# Mutating an antibody Fv against a gp18 domain-containing protein

## The starting interface

The target is the cyanophage baseplate Pam3 plug gp18 domain-containing protein from Entomobacter blattae. All structures are models, and whether a mutation strengthens, weakens or maintains binding is computed, not measured.

Target sequence: MTSLVINLSVLSHQSVQVSLGGQNVRLVIDTKQGAGTFMDIYKDGGPVILGMQCRNRTPLVQLAYLGFVGDLAFYDMQGAEDPDYTGFGHRFILVWDSEALLQ

Starting Fv: VH: QVQLVQSGAEVVKPGASVKVSCKASGYKFLLYVLHWVRQAPGQGLEWIGSIFPPGGMKNYAQKFQGRATLTVDTSISTAYMELSRLRSDDTAVYYCTRLNVDGETPTWVWGKGTTVTVSS VL: DIVMTQTPLSLSVTPGQPASISCKSSQSLRDRNGNTDLSWYLQKPGQSPQSLIYKASNRVSGVPDRFSGSGSGTDFTLKISRVEAEDVGVYYCGQDLYMRMTFGSGTKVEIK

Structure prediction before any mutation:
């Protein structure tokens, strides 16, 4: 089991490239006014999931793309709130886990 | 139900180290922040540090930086707090605690504490 | 770190009378959603601390309604409308922003 923290900036829109379990992953993270935080995930240039709402302790890919190794979720360090960009890196931590955050 | 079970009381000499354990059950240990807090006899609560196992995220109170070491063994769902170069004023009850967010009402779950006595 | 200043250090209260405890933080405890991440704890003699109030004003399940929390930003109050014998102990305010906790010095409540 391997887990990594994906470092995010305190920005309402950002794109992050990272290697996760040998996968070349690009994350696009965007705040949609009045609706929350959303993520697009790309693997090796191709889409894995688009426009997924980020919720606390909720895996993002799940069954949407069977070829994606592992999964991602945000974790609130202080409570049970869904992530927003003002708390990235301190309160809302993005984690990738090679075993898909199962259990 | 979330439970935090701590190791038994310790008597140690000045200059030595102590390692207190906190075993978790009833939740996925890896994905929660665990805090360590101590209380000297007749004194208030004093935060030592916190650990979130993914990415090795640790925070220490400035007073304990360089003396306290927080670790985890995820295979047995156990966290450890090690305090080195002990002094008599490190005599205290050491608690682990975690915020429980599995219901509508967030509450802190506390271990029962581990008494550490530093005695010559 | 955020300094928590708690007053008074002790209260001696006639049974059935009200009690009030103040807590001030060195900086705002308000989060992005407008919630104030201030907790109140009771430590009864010989026990671990237990939660009473979360987010400044919400009672933990099972806590009697004679306990109430108020305040926002930096100034907070815990009130006990009618102190009972089982309310004896040390009350702490605390915060947990940024994966760091700090506590007030405690208020010992006794029955006279």
């Amino acid at each position: 089991m391997t887990s990594l923290v994906i470092n995010l900036s305190v920005l309402s829109h950002q794109s992050v490239q990272v290697s996760l379990g040998g996968q070349n992953v690009r994350l696009v993270i965007d705040t949609k006014q009045g609706a929350g935080t959303f993520m697009d995930i790309y693997k090796d240039g191709g889409p894995v999931i688009l426009g997924m709402q980020c919720r606390n302790r909720t895996p993002l890919v799940q069954l949407a793309y069977l070829g994606f190794v592992g999964d991602l979720a945000f974790y609130d360090m202080q409570g049970a709130e869904d992530p927003d960009y003002t708390g990235f890196g301190h309160r809302f931590i993005l984690v990738w886990d090679s075993e898909a955050l199962l259990q | 139900q979330v439970q935090l079970v701590q190791s038994g009381a310790e008597v140690v000499k000045p200059g030595a180290s102590v390692k207190v354990s906190c075993k978790a059950s009833g939740y996925k240990f890896l994905l929660y922040v665990l805090h360590w807090v101590r209380q000297a006899p007749g004194q208030g609560l004093e935060w030592i540090g916190s650990i979130f196992p993914p990415g090795g995220m640790k925070n220490y109170a400035q007073k304990f930086q360089g003396r306290a070491t927080l670790t985890v063994d995820t295979s047995i769902s156990t966290a450890y707090m090690e305090l080195s170069r002990l002094r008599s004023d490190d005599t205290a009850v050491y608690y682990c605690t975690r915020l429980n967010v599995d219901g509508e009402t967030p509450t802190w779950v506390w271990g029962k504490g581990t008494t550490v006595t530093v005695s010559s | 770190d955020i300094v928590m200043t708690q007053t008074p250090l002790s209260l001696s209260v006639t049974p059935g009378q009200p009690a009030s405890i103040s807590c001030k933080s060195s900086q705002s405890l308000r989060d992005r959603n407008g919630n104030t991440d201030l907790s109140w704890y009771l430590q009864k003699p010989g026990q671990s601390p237990q939660s009473l109030i979360y987010k400044a004003s919400n009672r933990v399940s099972g806590v009697p309604d004679r306990f109430s929390g108020s305040g926002s930003g930096t100034d907070f109050t815990l009130k006990i409308s009618r102190v009972e014998a089982e309310d004896v102990g040390v009350y702490y305010c605390g915060q947990d922003l940024y994966m760091r906790m700090t506590f007030g010095s405690g208020t010992k409540v006794e029955i006279k």

Numbering is sequential along each chain. Heavy-chain CDR-H1 and CDR-H2 cover a largely hydrophobic strand surface formed by target V5, Y75, I93 and V95, along with neighboring M77 and R57. CDR-H3 rests on target G79 and A80. The light chain supplies salt bridges, from D31 and D37 to target R91 and from K55 to target E81. The starting design is the first lead.

## CDR-H3 and the surrounding loops

Trial 1 combines heavy-chain K28L+L99F with light-chain D31E+Y98F. Heavy-chain K28 hydrogen-bonds to the target Q103 backbone, and L99 grazes target Q78 and G79. Light-chain D31 pairs with target R91, while Y98 contacts target Q78 and H90. The variant is predicted to fall far short of the current lead. No reliable pose emerges, so the cause is unresolved.

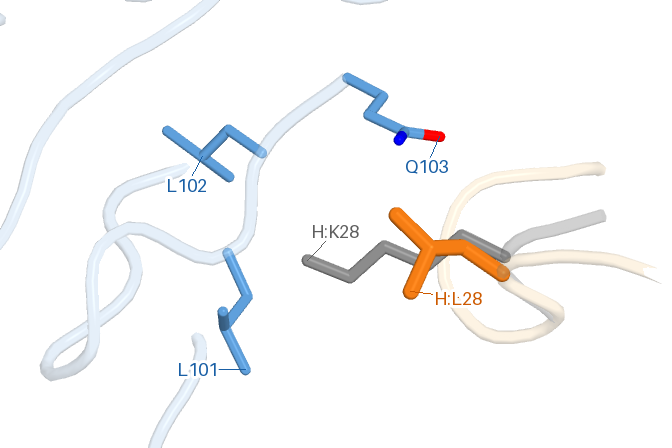
Heavy-chain K28L near target L101, L102 and Q103, with the old side chain gray, the new one orange and target residues blue. In every panel, a dashed line is a polar contact in that particular model; the text counts only contacts that most of the models share.

Trial 2 introduces heavy-chain L99Y and light-chain R32T, which lightly touch target Q78/G79 and D84/T86, respectively, before mutation. Severe impairment of binding is predicted, and the pose is uncertain. An aromatic ring may be too bulky at heavy-chain 99.

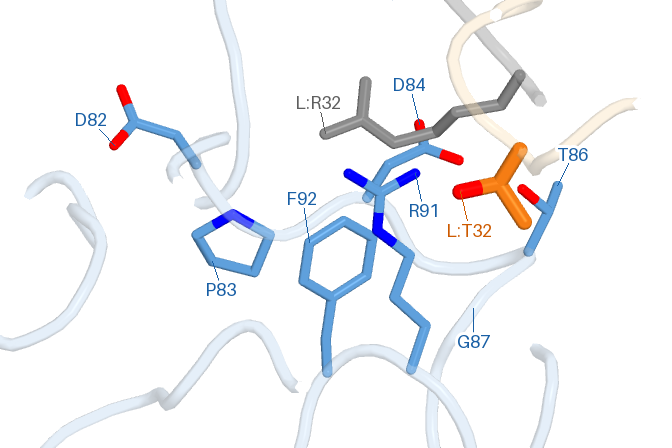
Light-chain R32T near target D84, T86 and R91.

Trial 3 makes heavy-chain P54V+G55F and light-chain N33S+L97S. Heavy-chain P54 rests on target V95; the other residues only brush the target, G55 at S3 and V5. According to the model, binding decreases sharply, with no settled pose. Glycine may permit a turn or close approach that phenylalanine cannot.

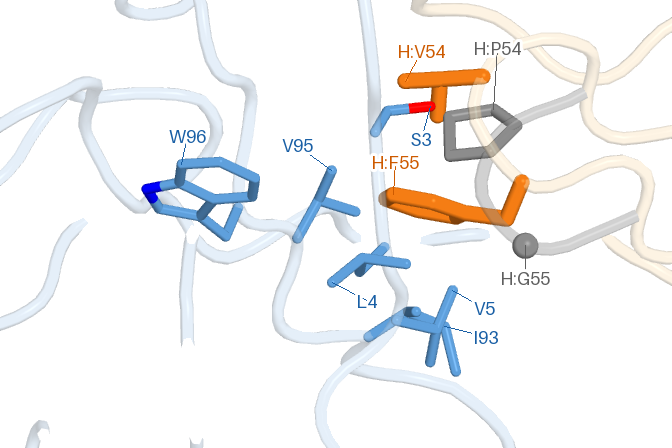
Heavy-chain G55F and P54V near target S3, V5 and V95.

Trial 4 tests heavy-chain V101I+D102K and light-chain L97V. Heavy-chain V101 lies against target G79 and A80, D102 has no stable contact, and light-chain L97 skims target Q78. Engagement will likely be enhanced, and this variant becomes the current lead. Heavy-chain I101 retains the A80 contact, K102 remains unengaged, and light-chain D96 now meets target Q78. These small shifts do not clearly explain the gain.

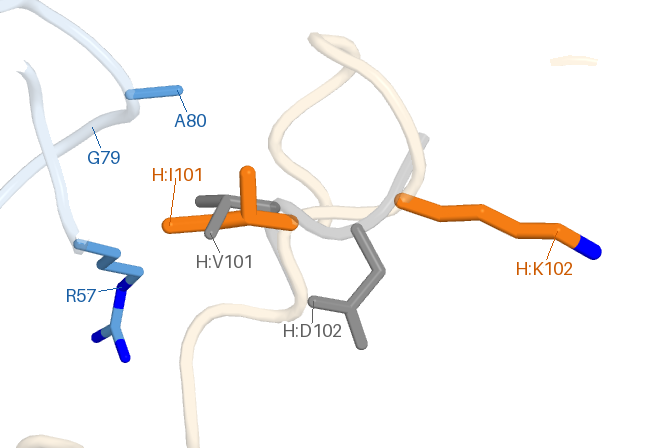
Heavy-chain V101I and D102K near target R57, G79 and A80.

## The strand surface and CDR-L1

Trial 5 applies heavy-chain L30I+P54V and light-chain R30V+R32S. In the lead, heavy-chain L30 touches target M1 and P54 touches target S3 and V95. Light-chain R30 is free, while R32 lies on target Y85 and T86. Predicted binding roughly matches the lead, which is kept. Heavy-chain V54 adds target L4 and V5, and light-chain S32 hydrogen-bonds to target D84. Lost packing on target M1 and Y75 may offset these gains.

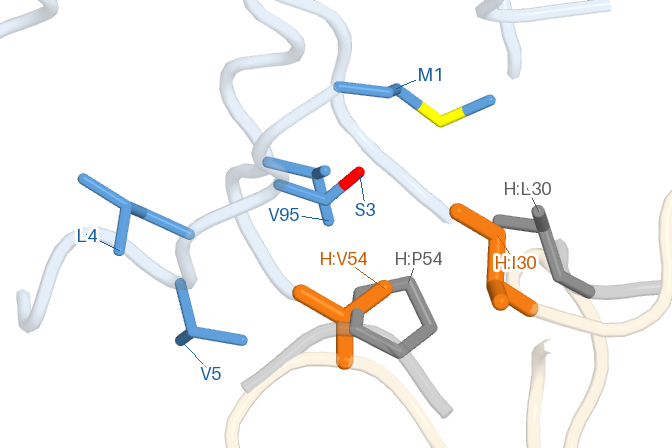
Heavy-chain P54V and L30I near target M1, S3, V5 and V95.

Trial 6 introduces heavy-chain K28V+G55K and light-chain R32K+M99F. Heavy-chain K28 now contacts target L101, and light-chain M99 contacts target M77; the other positions sit as before. A large loss of binding is computed, without a dependable pose. Replacing the glycine or exchanging flexible methionine for a rigid ring could crowd the interface.

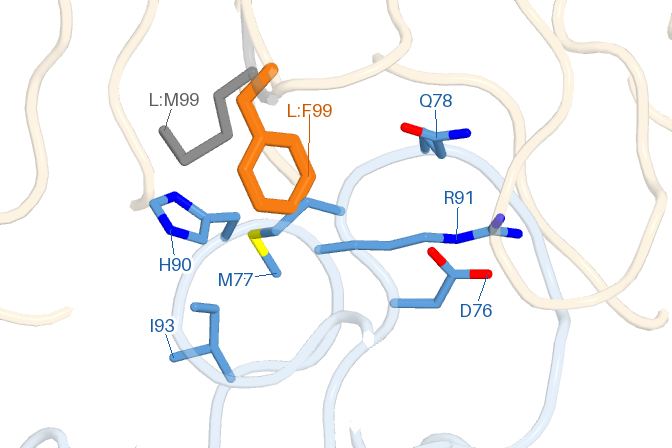
Light-chain M99F near target M77, Q78 and I93.

Trial 7 pairs heavy-chain F52H with light-chain R32K. The phenylalanine covers target Y75, M77 and V95, and the arginine target Y85 and T86. The model indicates much weaker binding and cannot place the Fv reliably. Histidine is plausibly too polar for this patch, although the lysine may contribute.

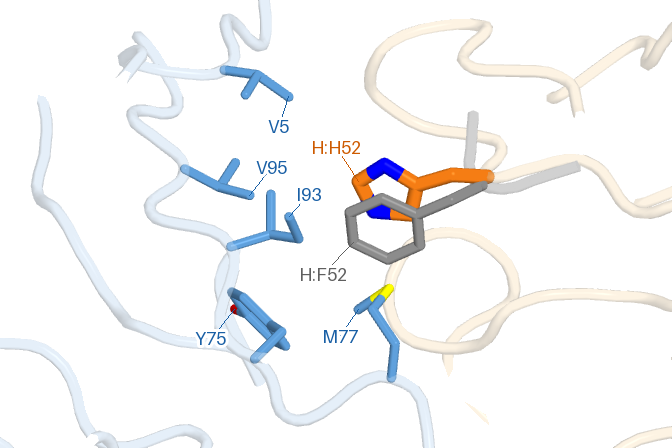
Heavy-chain F52H near target Y75, M77 and V95.

Trial 8 makes heavy-chain P54Q, at the contact with target S3 and V95, and light-chain D31S, at the salt bridge to target R91. Engagement is expected to be heavily impaired. The pose is unresolved, but the pair adds polarity at a hydrophobic site and removes a complementary charge.

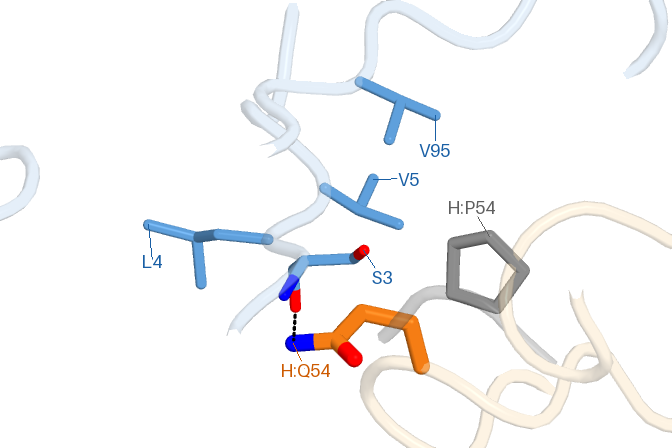
Heavy-chain P54Q near target S3, V5 and V95.

Trial 9 combines heavy-chain L31V+F52W with light-chain Y98G. Heavy-chain L31 contacts target R57, Y75 and L102, F52 shares target Y75, and light-chain Y98 rests on target H90. The variant trails the lead badly in predicted binding and has no trustworthy pose. Tryptophan may overfill its site while the smaller residues leave gaps.

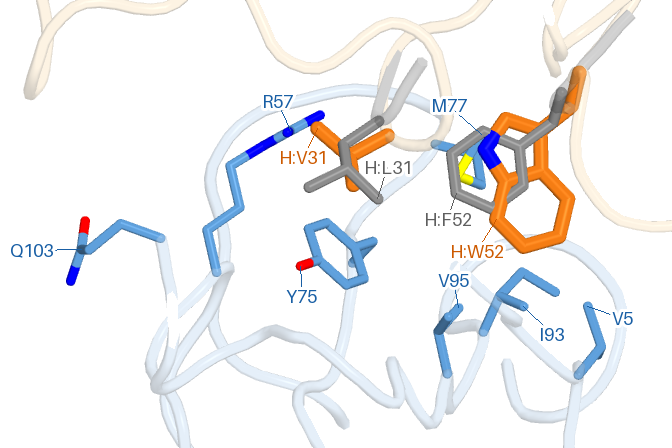
Heavy-chain F52W and L31V near target R57, Y75, M77 and V95.

Trial 10 tests heavy-chain Y32Q+P54Q+G55W and light-chain N35Y. Heavy-chain Y32 lies against target R57, P54 and G55 face the strands, and light-chain N35 hydrogen-bonds to target E81. Predicted binding drops steeply. The pose is indeterminate, though changes to the proline-glycine pair are again suspect.

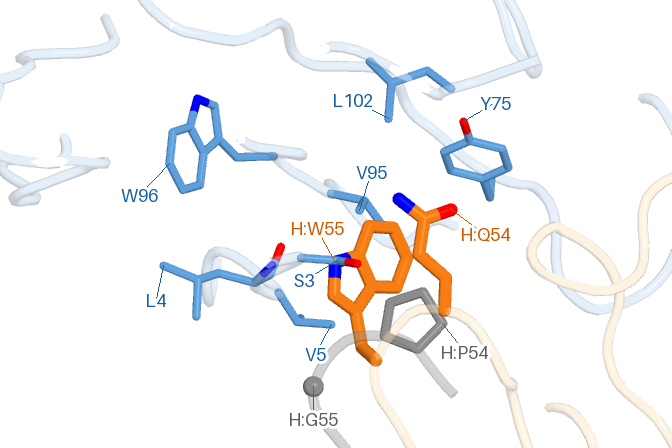
Heavy-chain G55W and P54Q near target S3, V5 and V95.

## The target loops and the C-terminal edge

Trial 11 introduces heavy-chain P106L, where proline has no stable contact, and light-chain R32N, where arginine lies on target Y85 and T86. According to the model, binding increases, making this the current lead. Heavy-chain L106 reaches target G79, and light-chain N32 hydrogen-bonds to target D84 and T86. A short amide seems to suit these polar partners, but the leucine may share the credit.

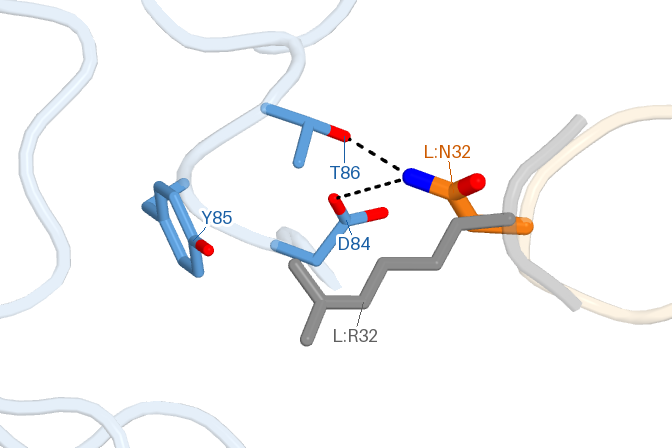
Light-chain R32N near target D84, Y85 and T86.

Trial 12 makes heavy-chain K28M and light-chain D31Y+Y98L. The original residues contact target Q103, R91 and Q78/H90/R91, respectively. Binding will likely be preserved, and the lead stays. Heavy-chain M28 spreads over target L101 to Q103, and light-chain L98 keeps the backbone hydrogen bond to target Q78. Light-chain Y31 hydrogen-bonds to target D84 and T86 and lies against R91 and F92, perhaps compensating for the lost salt bridge.

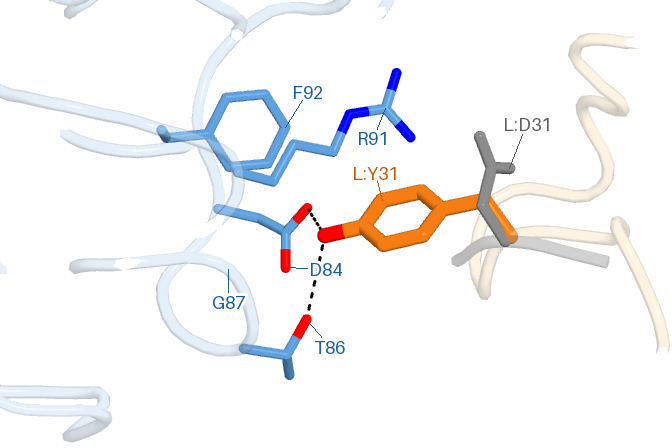
Light-chain D31Y near target D84, T86, R91 and F92.

Trial 13 applies heavy-chain V33N+P54A and light-chain N32S+Y98H. Heavy-chain V33 and P54 touch target M77 and V95; light-chain N32 bonds to target D84 and T86, and Y98 to Q78. The variant is computed to underperform the lead by a wide margin. Heavy-chain N33 still meets M77, but the other new residues make only glancing contact, and light-chain D37 loses its salt bridge to target R91. This broad loosening probably accounts for the decline.

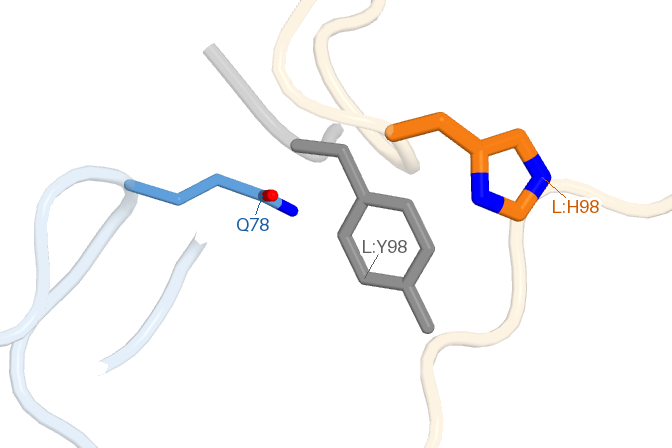
Light-chain Y98H near target Q78.

Trial 14 combines heavy-chain L31F+L106F with light-chain N33D+D37E. Heavy-chain L31 contacts target R57, Y75, L102 and Q103, and L106 target G79. Light-chain N33 touches target E81, while D37 bonds to target Q78 and R91. Major impairment is predicted. Both phenylalanines keep similar contacts. Light-chain D33 gains a bridge to R91 but sits near the like-charged E81, and E37 loses the bonds aspartate made, making the light-chain changes the likelier cause.

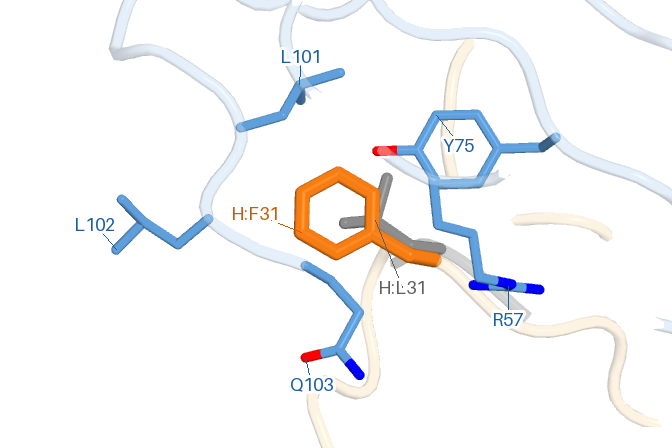
Heavy-chain L31F near target R57, Y75, L101 and Q103.

Trial 15 tests heavy-chain Y32R+G55S+L99I and light-chain V97I. Heavy-chain Y32 meets target R57, G55 skirts target S3 and V5, and both remaining residues border target Q78. Modelled binding decreases greatly, with no secure pose. Repulsion between the new arginine and target R57 is one possible reason.

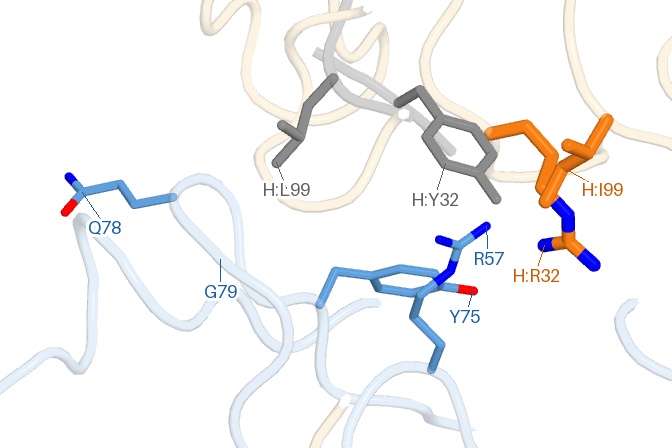
Heavy-chain Y32R and L99I near target R57, Q78 and G79.

Trial 16 introduces heavy-chain L99Y and light-chain D31Y+K55F. The leucine contacts target Q78, and the charged residues pair with target R91 and E81. Engagement is expected to be far poorer, and the pose is unreliable. Since D31Y was tolerated in trial 12, suspicion falls on bulk at heavy-chain 99 and the lost E81 pairing.

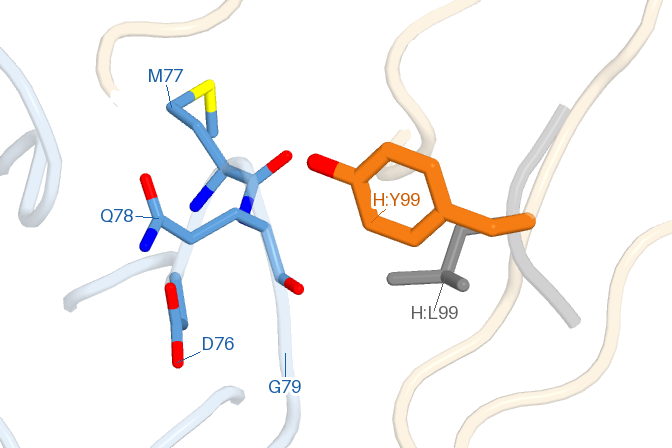
Heavy-chain L99Y near target M77, Q78 and G79.

Trial 17 makes heavy-chain K28R+L31F and light-chain D96Q+Y98Q. Heavy-chain K28 touches target Q103, and L31 spans target R57, Y75, L102 and Q103. Light-chain D96 brushes target M77 and Q78, while Y98 contacts target Q78, H90 and R91. The variant outperforms the lead in predicted binding and replaces it. Heavy-chain R28 stays on Q103, F31 extends to target V95, D97 and L101, and Y32 gains a hydrogen bond to R57. Light-chain Q96 bonds to the Q78 backbone as Q98 withdraws. The ring's wider coverage may help, although L31F also appeared in trial 14 and is never isolated.

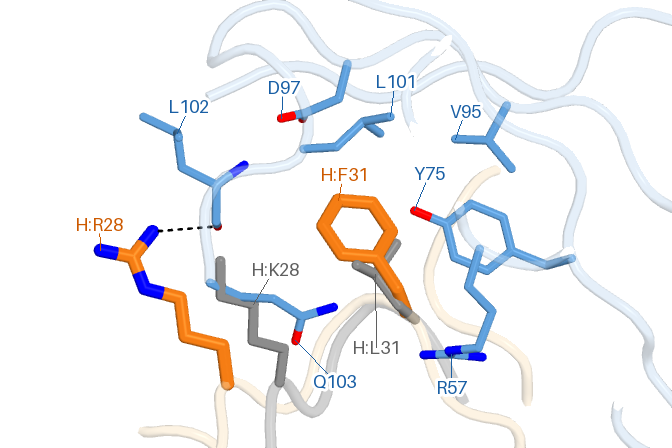
Heavy-chain L31F and K28R near target Y75, V95, D97, L101 and Q103.

Trial 18 applies heavy-chain R28I+Y32H+F52Y and light-chain D37E. These positions contact target Q103, R57, Y75/M77/V95 and Q78/R91, respectively. A steep loss of binding is predicted, and no pose is well supported. A hydroxyl in the hydrophobic patch and the longer acid are both plausible liabilities.

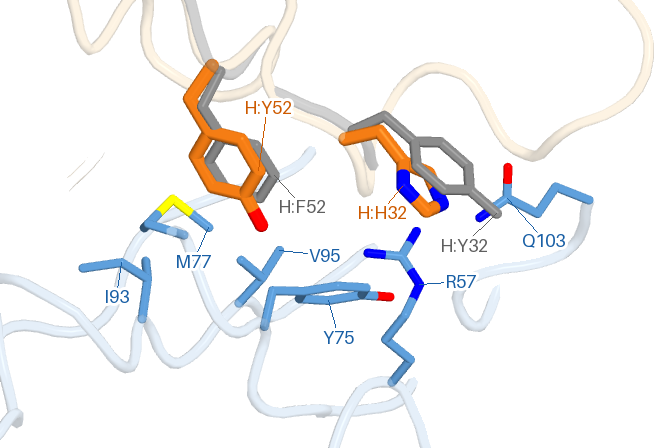
Heavy-chain F52Y and Y32H near target R57, Y75, M77 and V95.

## The resulting design

The best design is that of trial 17, carrying heavy-chain K28R+L31F+V101I+D102K+P106L and light-chain R32N+D96Q+L97V+Y98Q. Its interface is confidently modelled, and its predicted binding is far better than that of the start.

Final Fv: VH: QVQLVQSGAEVVKPGASVKVSCKASGYRFLFYVLHWVRQAPGQGLEWIGSIFPPGGMKNYAQKFQGRATLTVDTSISTAYMELSRLRSDDTAVYYCTRLNIKGETLTWVWGKGTTVTVSS VL: DIVMTQTPLSLSVTPGQPASISCKSSQSLRDNNGNTDLSWYLQKPGQSPQSLIYKASNRVSGVPDRFSGSGSGTDFTLKISRVEAEDVGVYYCGQQVQMRMTFGSGTKVEIK

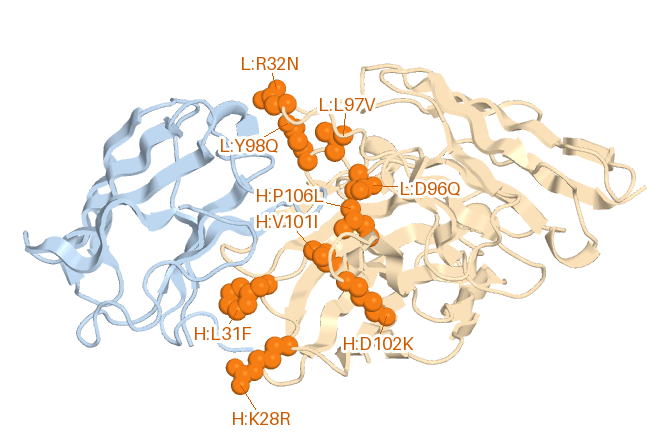
The final complex, with the target pale blue, the binder pale orange and side chains that differ from the start as orange spheres.

## What the target favors

The predictions favor hydrophobic coverage of target Y75, M77, I93 and V95: phenylalanine at heavy-chain 31 and 52, valine at 33, proline or valine at 54, and methionine at heavy-chain 57 and light-chain 99. Heavy-chain Y32 suits target R57, and aliphatic L99 and I101 suit target G79 and A80.

On the polar side, they favor light-chain D37 and D31 against target R91, K55 against target E81, and neutral amides at light-chain 32, 33, 35 and 96 to hydrogen-bond with target D84, T86, E81 and Q78. Heavy-chain 28 and light-chain 31 and 98 tolerate some substitutions.

The predictions discourage replacing heavy-chain Y32, F52, G55 or L99, putting glutamine at heavy-chain 54, lengthening light-chain D37, or adding an acid beside target E81. Because every trial changes several residues, these preferences are inferred from combinations.